# Reshaping a minibinder against a putative pre-16S rRNA nuclease

We start with a 67-residue minibinder directed at a putative pre-16S rRNA nuclease from an Armatimonadota bacterium.

Target: MRFLAIDYGTKRIGLAACDELEFGAYPLTTIHRSRSLRHDLGEILRLATGEQIQAIVIGLPLNADGSHGPSAQAATEFSRALSKMTTLPISLHDEYGTTADAEEMMLEADISRAKRREKIDQMAAASILRSFLRHRADEKRKGQTTQPEPSADKQVP

Starting binder: SEEEIRELVRRIQELLAKRGDYVQVGRDPEGRYWLYLEEKGKSRLVLESKDAAEVIRELRRILRELQ

A model of the two together, with the target as the first chain:
Amino acid sequence: MRFLAIDYGTKRIGLAACDELEFGAYPLTTIHRSRSLRHDLGEILRLATGEQIQAIVIGLPLNADGSHGPSAQAATEFSRALSKMTTLPISLHDEYGTTADAEEMMLEADISRAKRREKIDQMAAASILRSFLRHRADEKRKGQTTQPEPSADKQVP
Amino acid sequence: SEEEIRELVRRIQELLAKRGDYVQVGRDPEGRYWLYLEEKGKSRLVLESKDAAEVIRELRRILRELQ
Repeated sequence: MRFLAIDYGTKRIGLAACDELEFGAYPLTTIHRSRSLRHDLGEILRLATGEQIQAIVIGLPLNADGSHGPSAQAATEFSRALSKMTTLPISLHDEYGTTADAEEMMLEADISRAKRREKIDQMAAASILRSFLRHRADEKRKGQTTQPEPSADKQVP
Repeated sequence: SEEEIRELVRRIQELLAKRGDYVQVGRDPEGRYWLYLEEKGKSRLVLESKDAAEVIRELRRILRELQ
């Protein structure tokens, strides 16, 4: 299944995708937020159509204790708004930790600051998707080993 | 050679899973490979390249270090 992963931000939205085999994630592009959320959502959905995306994953940046902070609330509202404009399945994926560490990955001196920032956003989206694909792969293995499922959030609207 | 990349990734992942670590290779529509290694919850981009042989050499190096 071809997934699109979204790292939602107030200024920029990072996008990543995977191939139909779900082998691994790759960075796709960065959308710079406009004054209109509806316009930004429309741009995402045009990209999703052009990339033949079949489902969408949105990062849910929970607090360390699993509670919803302002960032998680914003991602949830974004997901709700997007769901009103598409029939594509949308999942929220709990991503605790290292989105900010994308900056450490982009320490190349010959990358401009603007290009580095766009790359960091796309890499954060790719990190969300890598985590999601890892979770899907583990779910398939557990189905073969009869282990109980540990997660309560595998179907988050 | 993509089949070889997948097989190397599976073998490396078997060793890394015991540590709670992770390896992943994505291939974008332009044919570029994106090799990631996650260790202790931190993800690194090890290599991005359109050259599958370069990716295979890096994966073999990682596998040797884990064995």

The binder presents its first helix and three strands. Its Arg6 and Val9 rest on the target's loop residue Phe23, while its Asp28, Pro29 and Trp34 gather around the target's strand residue Tyr26. Its Gln24, Tyr36 and Ser43 meet Arg130 on a target helix, and its Tyr22 meets nearby Arg134.

All structures and outcomes here are computed, and none has been tested experimentally. Each mutant is compared with the parent, the best design so far. Replaced residues always belong to the binder.

## 1. Position 24

We put tryptophan in place of Gln24, a first-strand residue lying against the target's Gly24 and Arg130. For predicted binding, the replacement is detrimental. The mutant has no reliable pose, so we can only suspect that the fused rings fit poorly.

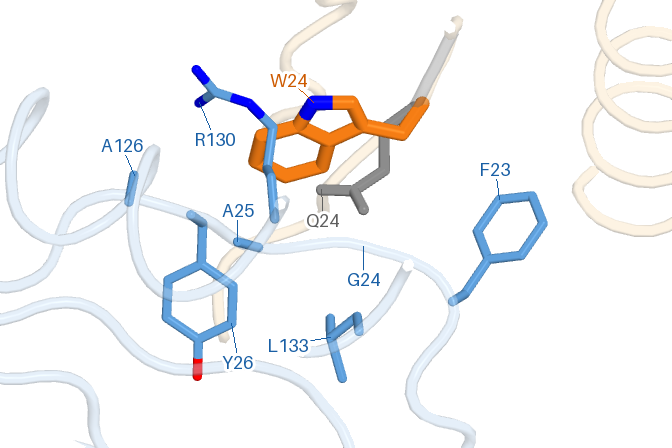
Tryptophan (orange) in place of Gln24 (gray), overlaid on the parent's pose, with target residues including Gly24 and Arg130 in blue. Throughout, dashed lines are the polar contacts of just the one model drawn; only those that persist from model to model count as bonds in the text.

## 2. Position 15

Alanine goes in place of Leu15, a first-helix residue without lasting target contact. Predicted affinity roughly equals the parent's. Alanine also stays clear of the target, which probably explains the indifference. The parent stands.

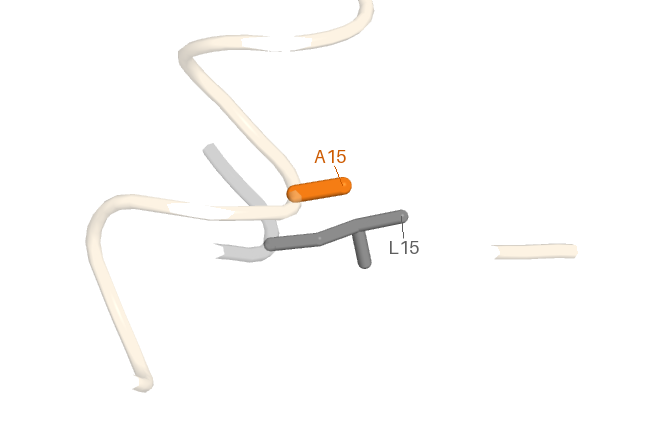
Alanine in place of Leu15, with no target residue near enough to draw.

## 3. Positions 26 and 42

This mutant has serine in place of Gly26, which grazes the target's Gly24 and Ala25, and arginine in place of third-strand Lys42, which grazes its Asp101 and Glu104. The computed effect on binding is unfavorable. No dependable pose emerges. Serine may crowd the target backbone, but neither replacement is tested alone.

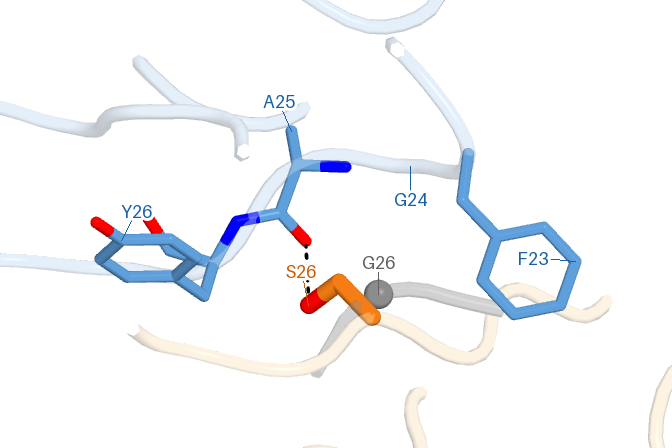
Serine in place of Gly26, near target Gly24 and Ala25.

## 4. Position 22

Here aspartate stands in place of first-strand Tyr22, whose ring lies against the target's Arg134. For modelled binding, this is neutral. Aspartate only brushes Arg134; perhaps opposite charges make up for the lost ring. We keep tyrosine.

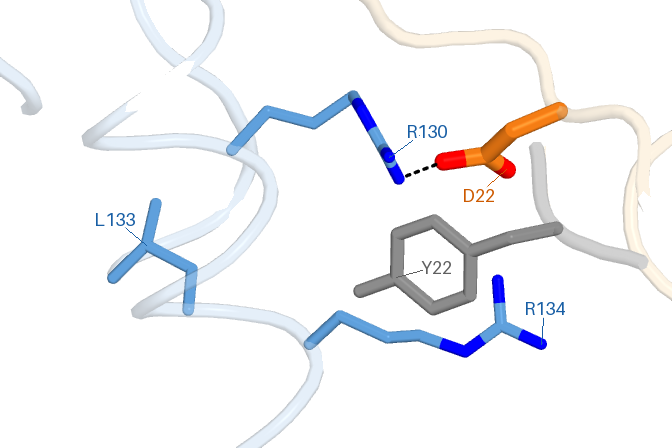
Aspartate in place of Tyr22, with target Arg130, Leu133 and Arg134.

## 5. Position 28

We try alanine in place of Asp28, which ends the first strand against the target's Tyr26. Predicted affinity exceeds the parent's, and this mutant becomes the parent. Alanine keeps the contact. A methyl group likely suits the aromatic ring better than a carboxylate, which is costly to strip of water.

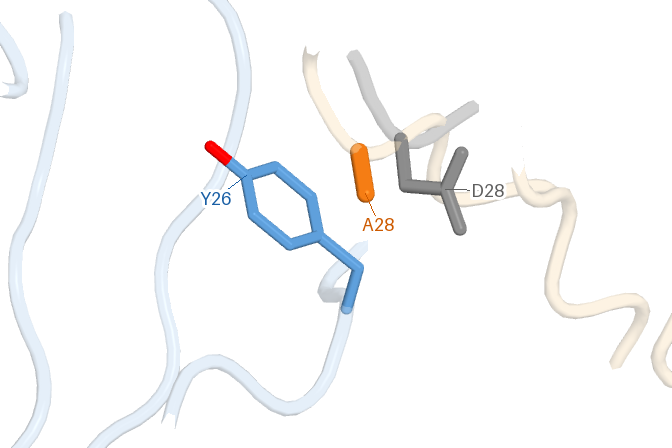
Alanine in place of Asp28, beside target Tyr26.

## 6. Position 22

The new parent now receives aspartate in place of Tyr22, which still rests on the target's Arg134. The expected effect on binding is again neutral. This time aspartate lies against Arg134, suggesting that the contact does not require a ring. Tyrosine stays.

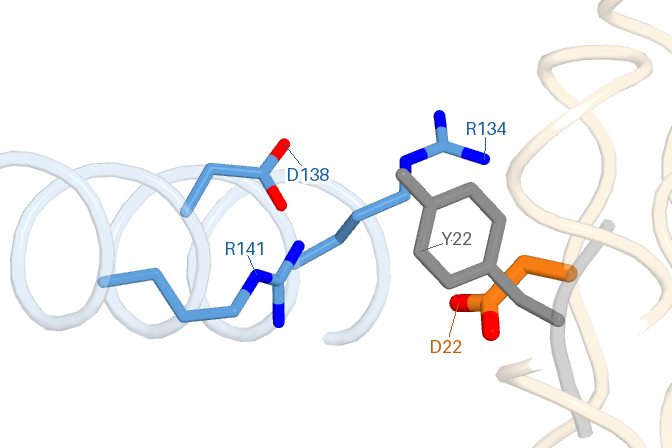
Aspartate in place of Tyr22, with target Arg134, Asp138 and Arg141.

## 7. Positions 10 and 27

We combine isoleucine in place of first-helix Arg10, which skims the target's Lys154, with leucine in place of first-strand Arg27, which skims its Tyr26. For predicted binding, the pair is beneficial, and both are carried forward. Ile10 has no stable target contact and Leu27 only grazes Tyr26, so contacts explain little and neither earns separate credit.

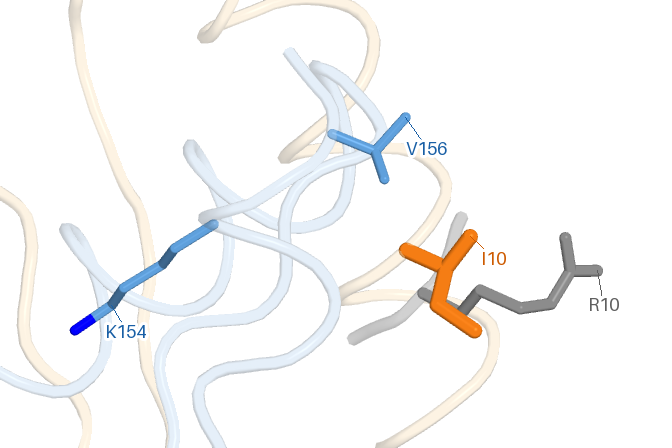
Isoleucine in place of Arg10, with target Lys154 and Val156.

## 8. Positions 22 and 44

Glutamine goes in place of Tyr22, the neighbor of the target's Arg134, and tryptophan in place of third-strand Arg44, which lightly touches its Met105 and Glu108. Computed affinity trails the parent's by far. The pose becomes uncertain. Since position 22 tolerates aspartate, we might suspect the bulky tryptophan, but this mutant cannot separate the two.

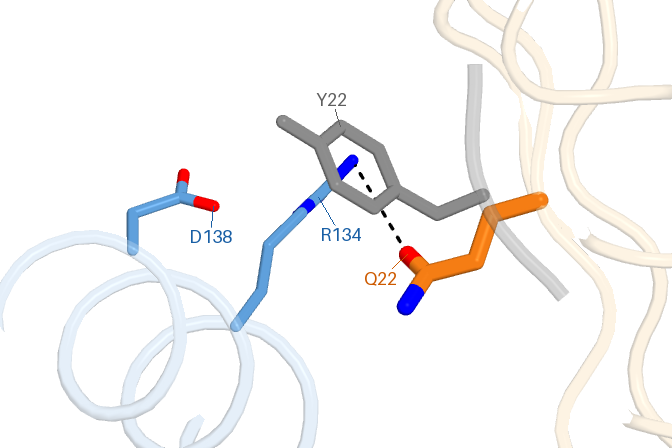
Glutamine in place of Tyr22, near target Arg134 and Asp138.

## 9. Position 25

Next comes threonine in place of first-strand Val25, in light contact with the target's Phe23 and Gly24. The predicted effect on binding is strongly unfavorable, and no trustworthy pose results. The two side chains have similar shapes, so the likely trouble is a hydroxyl in nonpolar surroundings.

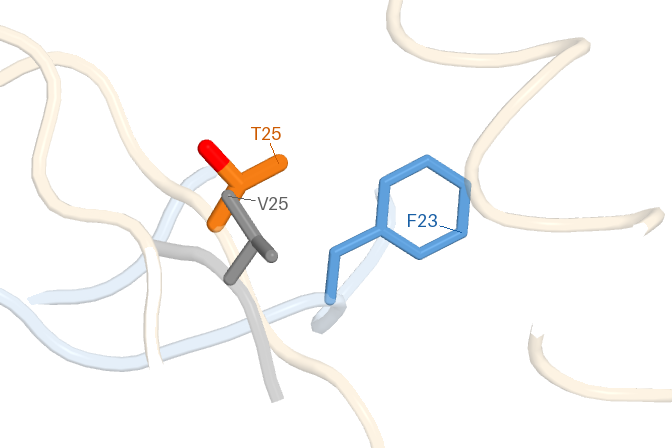
Threonine in place of Val25, beside target Phe23.

## 10. Position 6

We put serine in place of Arg6, which extends from the first helix over the target's Leu21 and Phe23. For modelled binding, this is highly detrimental. Serine retains Phe23 but loses Leu21. Arginine's long, flexible chain probably covers these hydrophobic residues better.

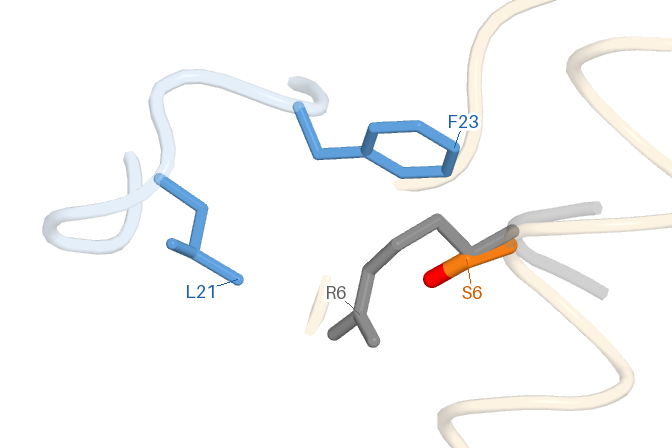
Serine in place of Arg6, with target Leu21 and Phe23.

## 11. Positions 6 and 38

This mutant has tryptophan in place of Arg6, which covers the target's Leu21 and Phe23, and lysine in place of second-strand Glu38, which forms a salt bridge with its Arg134. Expected affinity trails the parent's. Trp6 touches Phe23 alone, Lys38 finds no lasting partner, and the binder's Gln24 leaves the target's Gly24. Reversing a charge beside arginine is plausibly costly, though either replacement could contribute.

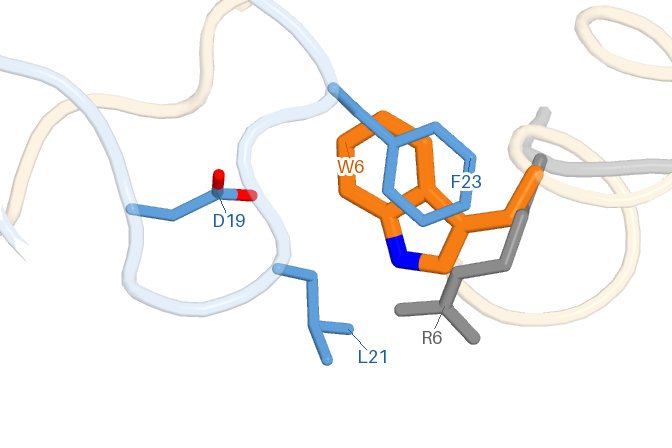
Tryptophan in place of Arg6, with target Asp19, Leu21 and Phe23.

## 12. Positions 5 and 43

We pair leucine in place of first-helix Ile5, which has no regular target contact, with glutamate in place of third-strand Ser43, now just brushing the target's Met105 and Arg130. The predicted effect on binding is favorable, and both enter the parent.

Leu5 remains off the target, while Glu43 lies against both residues and forms a salt bridge with Arg130. Hydrogen bonds also appear from the binder's Tyr36 to Arg130, and between the backbones of binder Val25 and target Phe23. The charge pair is an attractive explanation, but is not isolated.

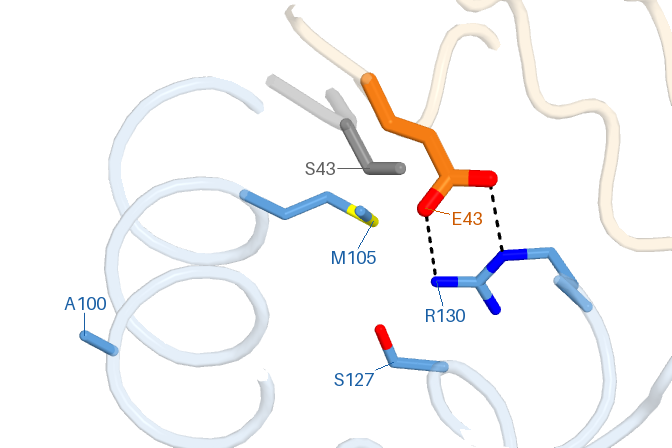
Glutamate in place of Ser43, with target Met105, Ser127 and Arg130.

## 13. Position 13

Arginine goes in place of Gln13, a first-helix residue that makes no consistent target contact. For predicted binding, it is highly beneficial, and we carry it forward.

Arg13 lies against the target's Phe23 and hydrogen-bonds to its backbone, probably because the longer chain can reach the loop. The binder's Gly20 backbone gains a hydrogen bond to target Arg134. Its Tyr22 gains contact with target Ala137 but loses a hydrogen bond to target Asp138.

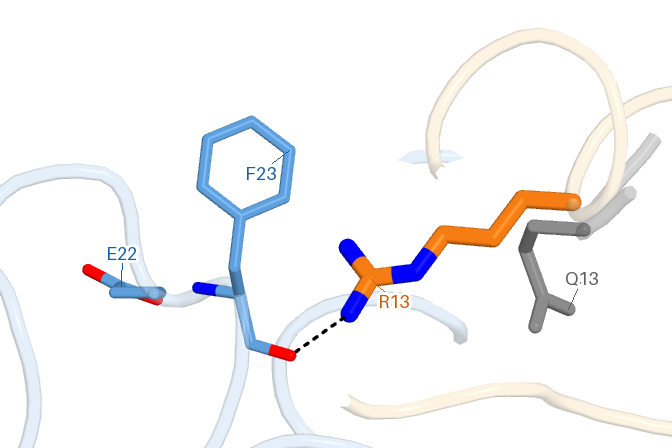
Arginine in place of Gln13, with target Glu22 and Phe23.

## 14. Position 28

We restore aspartate in place of Ala28, which rests on the target's Tyr26. Computed affinity trails the parent's. Aspartate still touches Tyr26 and the binder's Pro29 gains the target's Leu28, but the binder's Leu27 loses the target's Asp19 and Phe23. As in mutant 5, a carboxylate seems less suitable here than a methyl group.

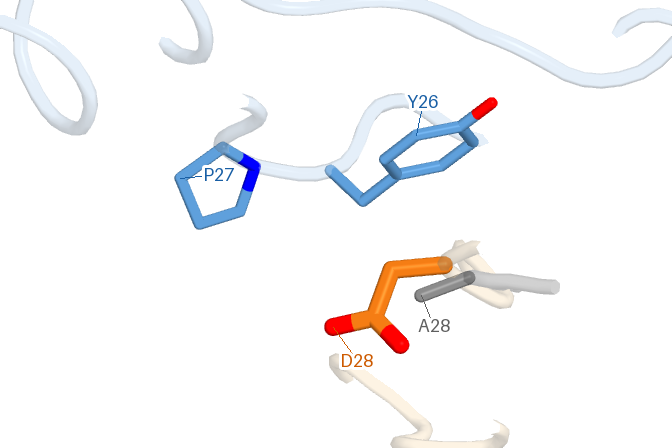
Aspartate in place of Ala28, with target Tyr26 and Pro27.

## 15. Position 24

We try methionine in place of Gln24, which now lies against the target's Arg130 and hydrogen-bonds to its backbone. The modelled effect on binding is strongly unfavorable. Methionine touches the target's Gly24 and Arg130 without that bond. The binder's Ile10 and Arg13 lose their packing against target Phe23, and its Tyr22 leaves target Ala137. Methionine seems to offer little in return for these losses.

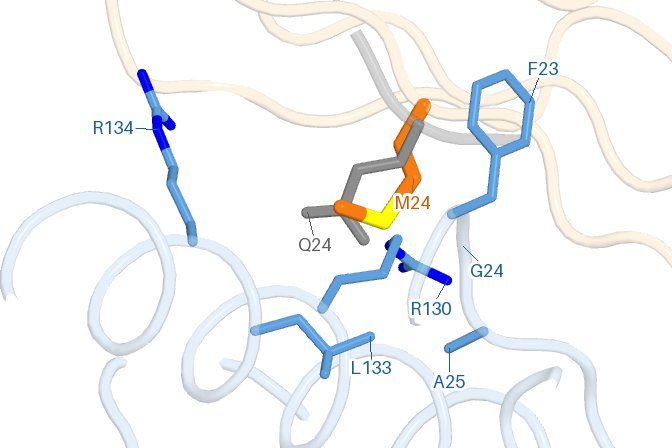
Methionine in place of Gln24, with target Gly24, Arg130 and Arg134.

## 16. Positions 45 and 48

On the third strand, tyrosine goes in place of Leu45, now only grazing the target's Met105, and valine in place of Glu48, which lacks stable target contact. For predicted binding, the pair is highly detrimental. Without a credible pose, we have no contacts to explain the loss or assign it.

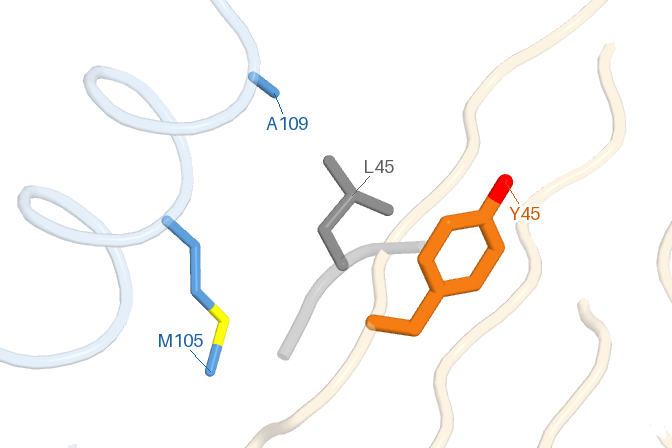
Tyrosine in place of Leu45, overlaid on the parent's pose, with target Met105 and Ala109.

## 17. Position 24

We put tyrosine in place of Gln24, the residue that touches the target's Arg130 and bonds to its backbone. Predicted affinity about equals the parent's, so glutamine stays. Tyrosine lacks that bond but spans the target's Gly24, Arg130 and Arg134, and the binder's Glu43 gains a hydrogen bond to target Ser127. These gains may offset the losses, which include binder Tyr22 leaving target Ala137 and binder Leu27 leaving target Phe23.

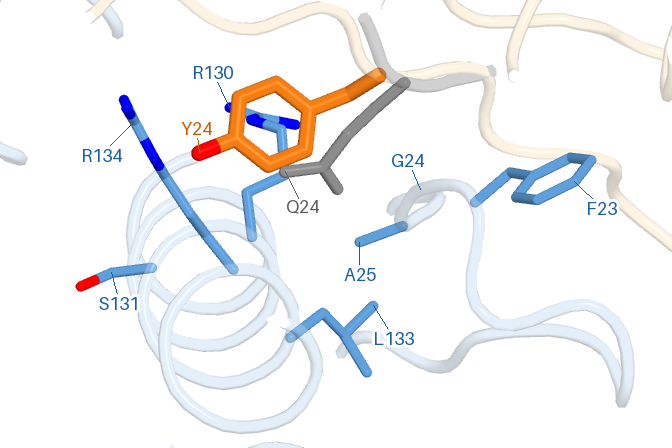
Tyrosine in place of Gln24, with target Gly24, Arg130 and Arg134.

## What the target asks of a binder

The best design is mutant 13, which carries Leu5, Ile10, Arg13, Leu27, Ala28 and Glu43. It is predicted to bind far better than the start, with a confidently modelled interface.

Best binder: SEEELRELVIRIRELLAKRGDYVQVGLAPEGRYWLYLEEKGKERLVLESKDAAEVIRELRRILRELQ

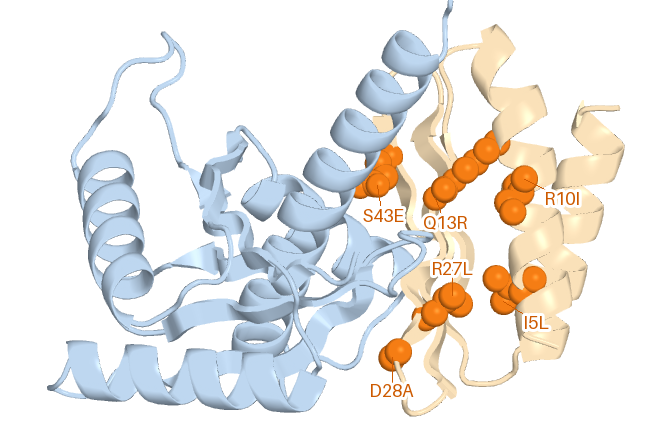
The final complex, with the target pale blue, the binder pale orange and side chains that differ from the start as orange spheres.

The predictions favor covering the target's Phe23 with nonpolar side chains at binder positions 9, 10 and 27 and long arginines at 6 and 13, the latter also bonding to the loop backbone. The binder's Val25 adds backbone hydrogen bonds to that loop. At the target's Tyr26, they favor a small, uncharged residue at binder position 28, alongside Pro29 and Trp34.

At the target's arginines, the predictions favor acidic and hydrogen-bonding partners: binder Glu43, Tyr36 and Gln24 for Arg130, and binder Glu38 for Arg134. Binder position 22 accepts tyrosine or aspartate, and position 24 accepts tyrosine as well as glutamine.

They argue against serine at binder position 6, tryptophan or methionine at 24, threonine at 25 and aspartate at 28. Reversing the charge at 38 and adding bulk at 26, 44 or 45 also look risky, although those replacements are seen only in pairs.